# Interface mutations in a minibinder against a Pseudonocardiaceae helix-turn-helix protein

The target was a helix-turn-helix protein from Pseudonocardiaceae.

Target sequence: MRIDGATYQRVLGDEIRRLRKQRGWTRKELNGRLQSDISLQTLATYELGTRQVSVVRFVEICVALDALPHDLMARVHDRVFADTPIGRVRVDLRRAVADTRPQLLPLRRWAAELLAEQEEVHLDRAALDRLAELCDTDTATLITILNELSA

Starting binder sequence: MSRLDRVRIRTRRLLRRIERTYRRFGGRDPLFGRALRDLARRARHALRFSRTARELADAAQIIHASFLIAIAKFEKREAAR

The predicted pose of the binder on its target:
């Protein structure tokens, strides 16, 4: 999997700008709420995505915006990966139905319900977490199993 | 038929199944009833507002897995009575 860092950086900056505008704030007003003393030019380049934002600086900006960093990061990921299957796991539904391991009975039933309409699905992390919960296992273990079935 | 139309048909089927399950069993267990109402609301929202087949499919996959989890939890509580 390859990540387009320039695109990621631009989308991150755009999400900061969108939230600032949602608050009705100018860049000067946001800047005045930051712990660090950075120039308005620096803040502008963060929003345009032409300057890298350190993790700590990103958290500081989120705090100033009264936003949870993980929520804003999730929106960035959704936008960056909206049109590609990056971070998705392909599941061959016929193979999932055929697996007879008792601990995977819930997975087999899930797959059987889908197989009537589809032969494969691409699951994002949220769906994988739910399926891992259904199977009473952790997500990493489920991903390993699904990859073995799809090989 | 478009990919989005096919996903809409599948998602509507899932919604109808959640609604039938609610009518039949939702009154037996307050946690189950609340879970099913929430899932139906999420399915309706996804059907109304998703713009691409992938957006709708992603939402439907989460809702379907959550529905099966809710069923499993309900069945476990029933068996413990």

All structures and binding effects were computed rather than measured, and may be mistaken.

## Step 1: R54K and S66T

Both mutations fell in the binder's third helix. R54 lay against the target's R88 and hydrogen-bonded to the backbone of its D83, while S66 grazed target R130. Predicted affinity following R54K and S66T turned out much lower.

K54 remained near the positive charge of R88 but lost the packing and the hydrogen bond, and T66 still only grazed R130. Binder residues R10, Q61 and A65 also lost contacts. Uncompensated repulsion may have contributed, although neither mutation was tested alone. The starting design remained the current lead.

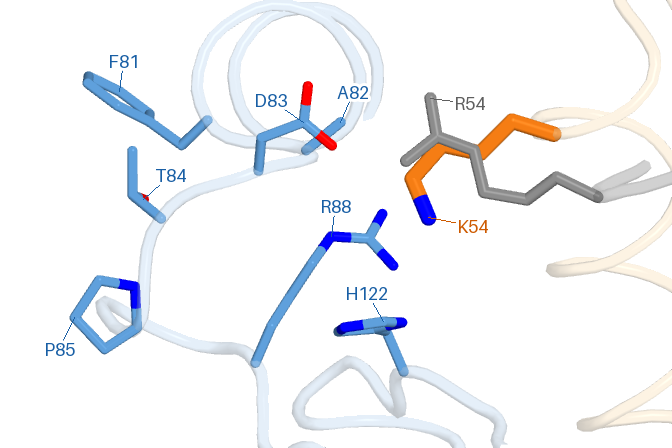
R54K near target D83 and R88, with the old side chain in gray, the new one in orange and target residues in blue. In every panel, a dashed line is a polar contact in that particular model; the description keeps to bonds found in a majority of the models.

## Step 2: Q61H

Q61, in the third helix, rested against target L123. Under Q61H, predicted affinity for the target went up.

The histidine kept that contact and also reached target V121, while binder D58 settled against target D124. The flat ring probably covered the nonpolar strand residues V121 and L123 better than a flexible amide had. This variant became the current lead.

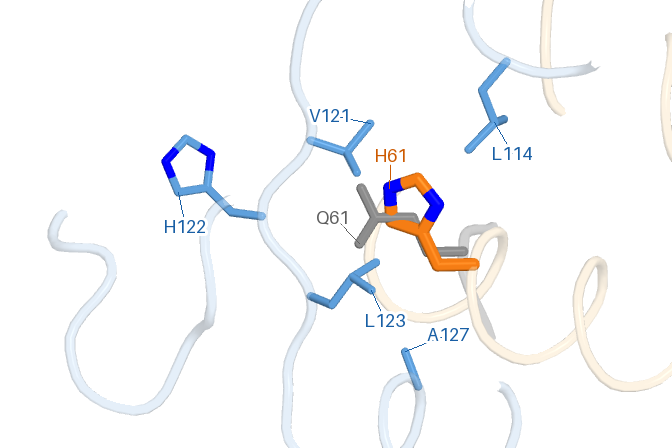
Q61H beside target V121, H122 and L123.

## Step 3: R54Q and D58E

In the current lead, R54 hydrogen-bonded to the backbone of target F81 and A82 and lay against A82 and R88. Binder D58, a helical turn away, formed a salt bridge with R88. Modeling suggested that, upon R54Q and D58E, the binder lost much of its affinity.

E58 preserved the bridge, and binder A65 gained contact with target L131, but Q54 merely brushed R88. The lost interactions at position 54 offered a plausible cause, though a cost from the longer acid could not be excluded. Neither mutation was kept.

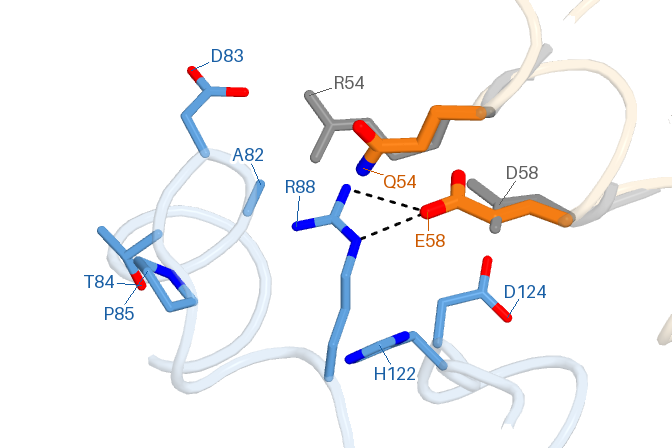
R54Q and D58E with target A82, R88 and D124.

## Step 4: S66Q and I69E

Binder S66 lay at the edge of target R130, and I69 nestled against R130, E133 and L134 on the same target helix. Under S66Q and I69E, the computed affinity moved sharply downward.

The variant could not be placed reliably on the target, so its contacts were unknown. Glutamate at 69 would have put a negative charge beside E133 and removed nonpolar cover from L134, a possible explanation that left the role of Q66 open. The pair was discarded.

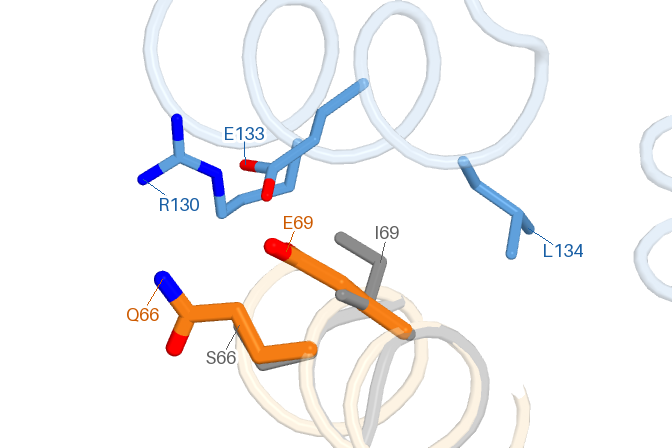
I69E and S66Q, with the variant laid onto the earlier design's pose, beside target R130, E133 and L134.

## Step 5: R13K and R54W

R13, in the binder's first helix, formed a salt bridge with target E117, and R54 held the target backbone at F81 and A82. Predicted affinity following R13K and R54W turned out essentially unchanged.

K13 maintained the bridge. W54 lay against target D78, P85 and R88 and hydrogen-bonded to D78, so the indole may have replaced one set of interactions with another of similar worth. The current lead stayed as it was.

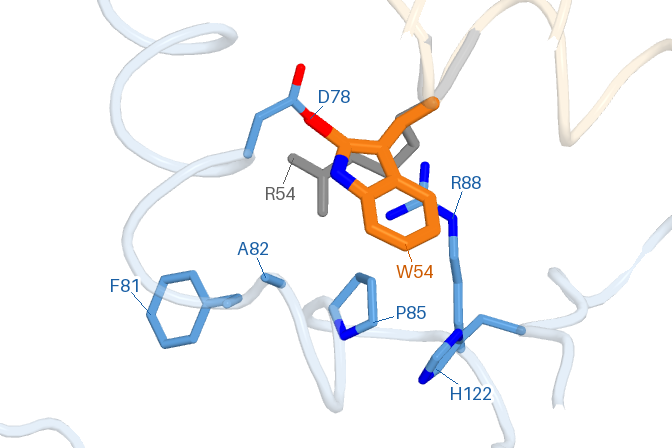
R54W near target D78, P85 and R88, with the old binder laid onto the new pose.

## Step 6: R17G

R17, also in the first helix, paired with the charge of target E113. Under R17G, modeled affinity for the target went down steeply.

No dependable binding arrangement emerged. Glycine removed the side chain that made the salt bridge, and it also tends to destabilize helices; either effect could have mattered. Arginine was retained.

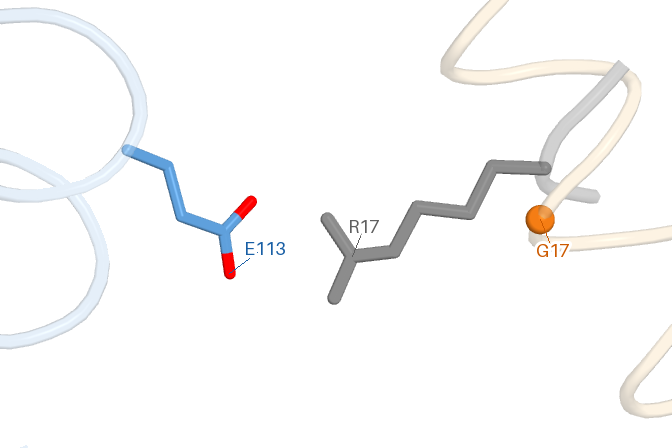
R17G opposite target E113.

## Step 7: I62V and A65I

Midway along the third helix, I62 touched target A126 and A127, while A65 reached only R130. Modeling suggested that, upon I62V and A65I, the binder gained affinity for the target.

V62 kept the same partners, whereas I65 extended among target W110, A127, R130, L131 and L134. The larger side chain appeared to fill a mostly hydrophobic hollow that alanine had left open, although the paired change did not isolate its contribution. Both mutations joined Q61H in the current lead.

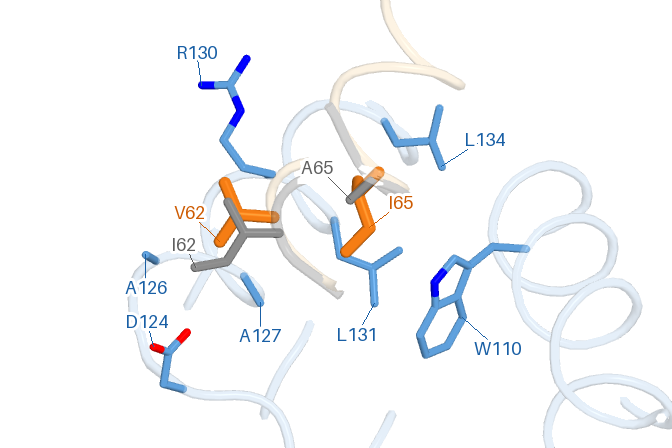
A65I and I62V among target W110, A126, A127, R130, L131 and L134.

## Step 8: R10K

R10, in the first helix, leaned on target E117. Under R10K, the predicted affinity of this binder hardly moved.

Lysine kept that contact and added a hydrogen bond to target Q118, while binder R54 lost its bond to F81. Hydrogen bonds to surface loops compete with water, which may explain the lack of benefit. The mutation was not adopted.

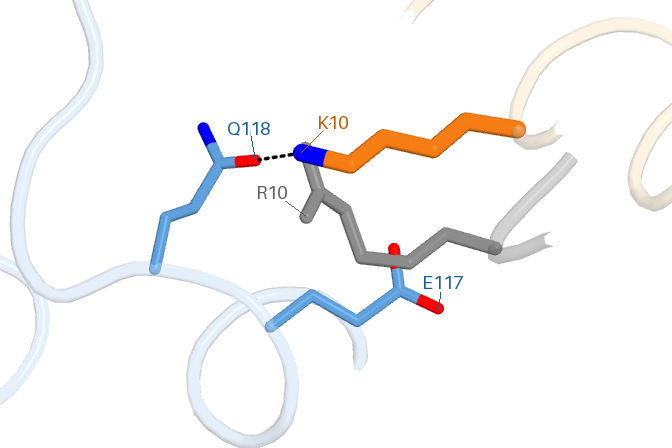
R10K beside target E117 and Q118.

## Step 9: R54Y

Binder R54 still bonded to the target backbone at F81 and A82, despite the nearby like charge of R88. Computed affinity following R54Y turned out lower.

Tyrosine gave up those bonds and spread over target D83, T84, P85, R88 and H122, while binder T52 picked up a backbone bond to A82. The contacts did not readily explain the decline, since tryptophan had surrendered the same bonds in step 5 without a net penalty. R54 stayed.

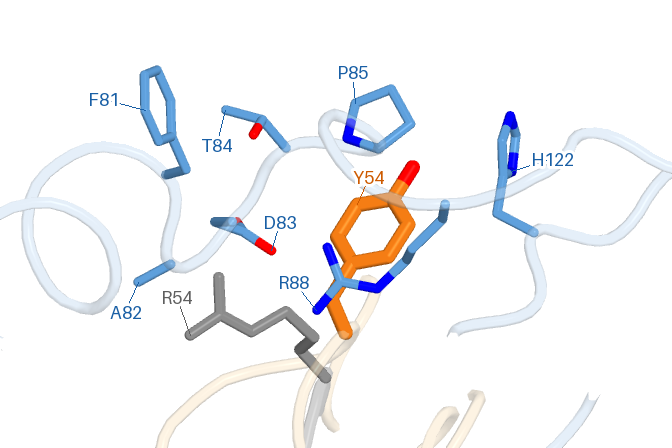
R54Y with target D83, T84, P85, R88 and H122.

## Step 10: H61N and S66D

Binder H61 covered target V121 and L123, and S66 scarcely reached R130. Under H61N and S66D, predicted affinity for the target held roughly steady.

N61 lost V121 and binder R54 slipped from its packing against A82, but D66 met R130 in a salt bridge. A gain at 66 may have offset a loss at 61, or both effects may have been small. Neither mutation was carried forward.

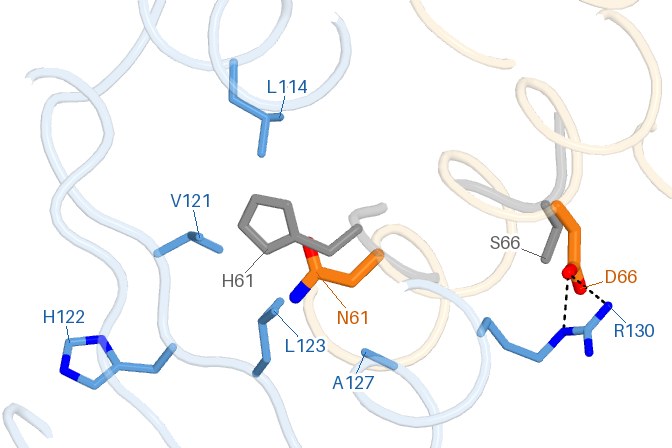
H61N and S66D with target V121, L123 and R130.

## Step 11: I69V

Binder I69 sat against target R130, E133 and L134. Modeling suggested that, upon I69V, the binder retained about the same affinity.

Valine lost R130 but still met E133 and L134, so a smaller branched hydrophobe apparently sufficed. Binder R54 also lost its hold on F81 and A82, a hint that those backbone bonds were not essential. The current lead kept isoleucine.

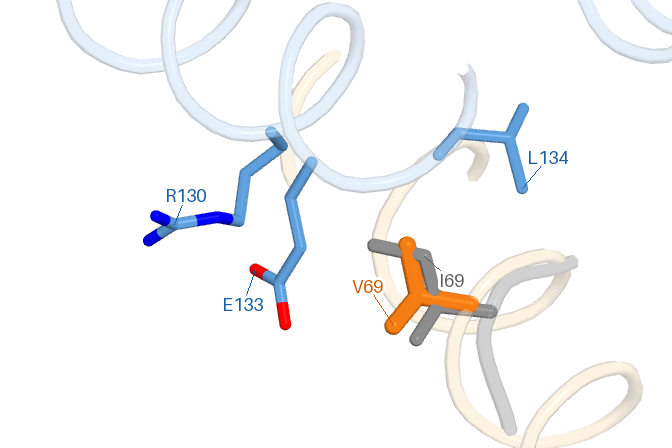
I69V against target R130, E133 and L134.

## Step 12: R17H and S66D

Binder R17 bridged to target E113, while S66 made only glancing contact with R130. Under R17H and S66D, the modeled affinity did not move appreciably.

H17 had no stable partner, D66 again paired with R130, and binder R54 and I65 shed some contacts. The bridge to E113 was therefore dispensable in this setting. Either D66 compensated for it, or the damage from glycine in step 6 had owed more to a weakened helix. The pair was set aside.

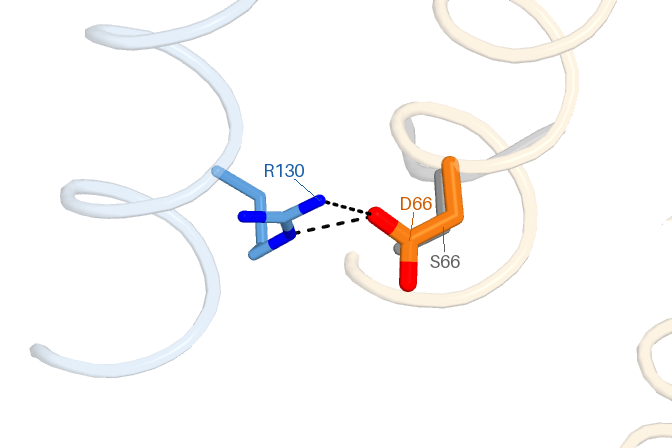
S66D beside target R130.

## Step 13: H64L and I69P

In the third helix, H64 touched target E113 and L114 and hydrogen-bonded to E113; I69 met R130, E133 and L134. Predicted affinity following H64L and I69P turned out far lower.

L64 contacted W110 and L114 but could not supply the hydrogen bond, and P69 retained only L134. Binder I65 and L68 both lost L134, with L68 now touching E113. That pattern was consistent with proline distorting the helix, though the missing bond may also have counted. Both mutations were dropped.

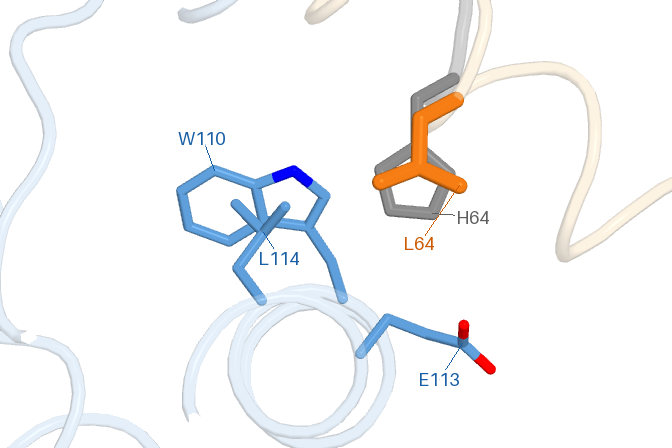
H64L among target W110, E113 and L114.

## Step 14: R54W

Tryptophan, now on its own, replaced the binder arginine that engaged target F81, A82 and R88. Under R54W, computed affinity for the target held about steady.

The indole lay against A82, P85, R88 and H122, without the bond to D78 seen earlier. Packing and relief from charge repulsion plausibly balanced the lost backbone bonds. The current lead was unchanged.

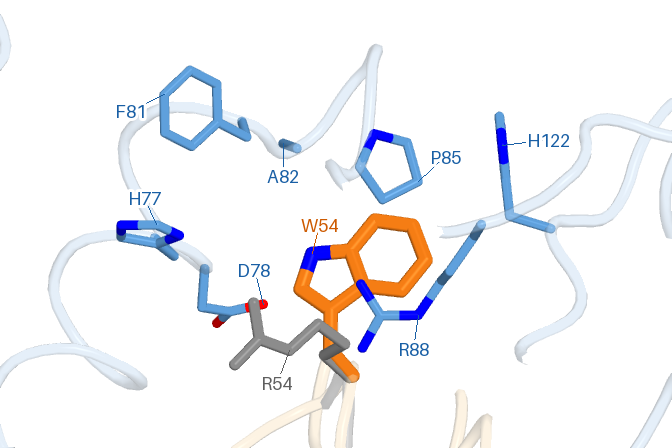
R54W near target A82, P85, R88 and H122, with the old binder laid onto the new pose.

## Step 15: V62I and K73E

Binder V62 rested on target A126 and A127, and K73, late in the third helix, formed a salt bridge with E133. Modeling suggested that, upon V62I and K73E, the binder largely retained its affinity.

I62 touched the same alanines, while E73 now faced a like charge. The tolerated reversal suggested that this bridge contributed little. Barring compensation, the neutral return to I62 also pointed to A65I as the main source of the gain in step 7. The variant was not kept.

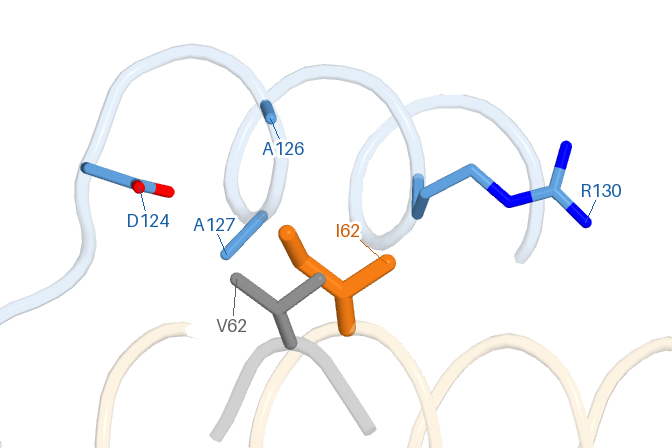
V62I beside target A126 and A127.

## Step 16: F49H

F49, in the binder's second helix, made no lasting contact with the target. Under F49H, the predicted affinity of this binder scarcely moved.

Histidine found no partner either, and although binder R54 lost some contacts, position 49 seemed to lie outside the recognition surface. Phenylalanine remained.

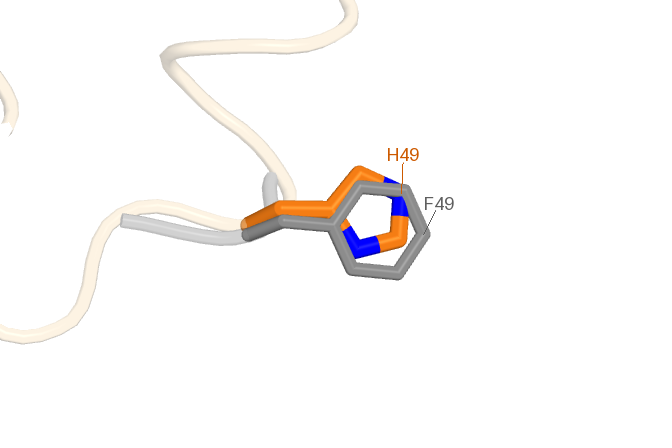
F49H, with no target residue close enough to be drawn.

## Step 17: R3L and R54M

R3, at the start of the first helix, skimmed target D83, while R54 engaged F81, A82 and R88. Modeled affinity following R3L and R54M turned out about the same.

L3 had no persistent target contact, and M54 lay along A82 and R88. Like tryptophan, methionine may have traded hydrogen bonds for packing free of repulsion. Neither mutation was adopted.

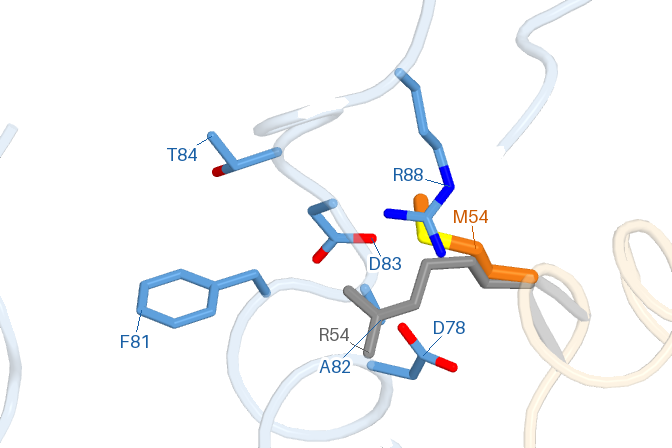
R54M near target A82 and R88, with the old binder laid onto the new pose.

## Step 18: H61V and L68Y

In the third helix, H61 lay over target V121 and L123, and L68 against W110 and L134. Under H61V and L68Y, predicted affinity for the target went down.

V61 only brushed V121, L123 and A127, and binder D58 lost its packing with D124. Y68 kept leucine's partners, reached target R109 and hydrogen-bonded to E113; other additions included a salt bridge from binder E75 to R109. Poor coverage of the strand, or the cost of accommodating tyrosine, may have outweighed the new contacts. The pair was rejected.

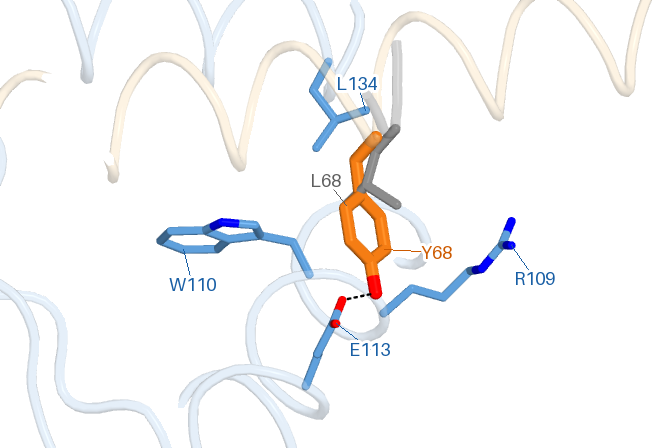
L68Y among target R109, W110, E113 and L134.

## The resulting design: Q61H, I62V and A65I

The best design overall was the one reached in step 7. Its predicted binding was far better than that of the starting design, and its interface was modeled with confidence.

Final binder sequence: MSRLDRVRIRTRRLLRRIERTYRRFGGRDPLFGRALRDLARRARHALRFSRTARELADAAHVIHISFLIAIAKFEKREAAR

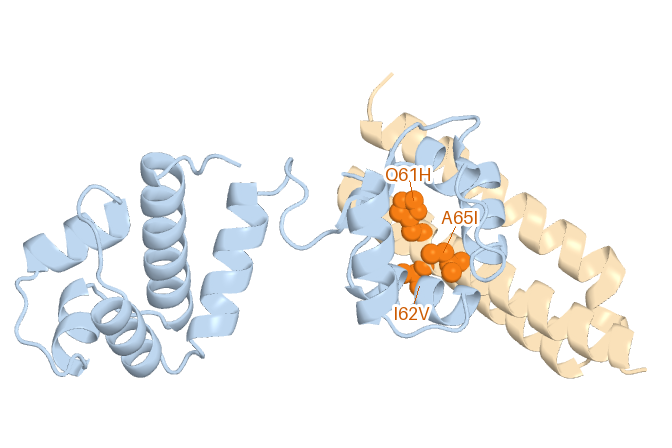
The whole final complex, with the target in pale blue, the binder in pale orange and the side chains changed by Q61H, I62V and A65I as orange spheres.

## What the target wants from a binder

The predictions favored an interface carried by the binder's third helix. At its center they preferred histidine at 61, covering target V121 and L123, and a substantial hydrophobe such as isoleucine at 65, reaching W110, L131 and L134. Valine or isoleucine served at both 62 and 69. The best design also kept H64, bonded to target E113, and L68, against W110 and L134, although neither was varied alone.

Around this core, basic residues at binder positions 13 and 17 faced target E117 and E113, and an acid at 58 faced R88. Individual salt bridges appeared negotiable, since those from 17 and 73 were each lost in paired mutations without a net predicted cost. Position 54 accepted arginine, tryptophan or methionine.

The predictions disfavored glycine at 17 and tyrosine at 54. With less certain attribution, because each came with another mutation, they also argued against lysine or glutamine at 54, glutamate or proline at 69, and valine at 61 combined with tyrosine at 68. Overall, they favored fuller coverage of the target's nonpolar surface from an intact helix over additional polar contacts at the rim.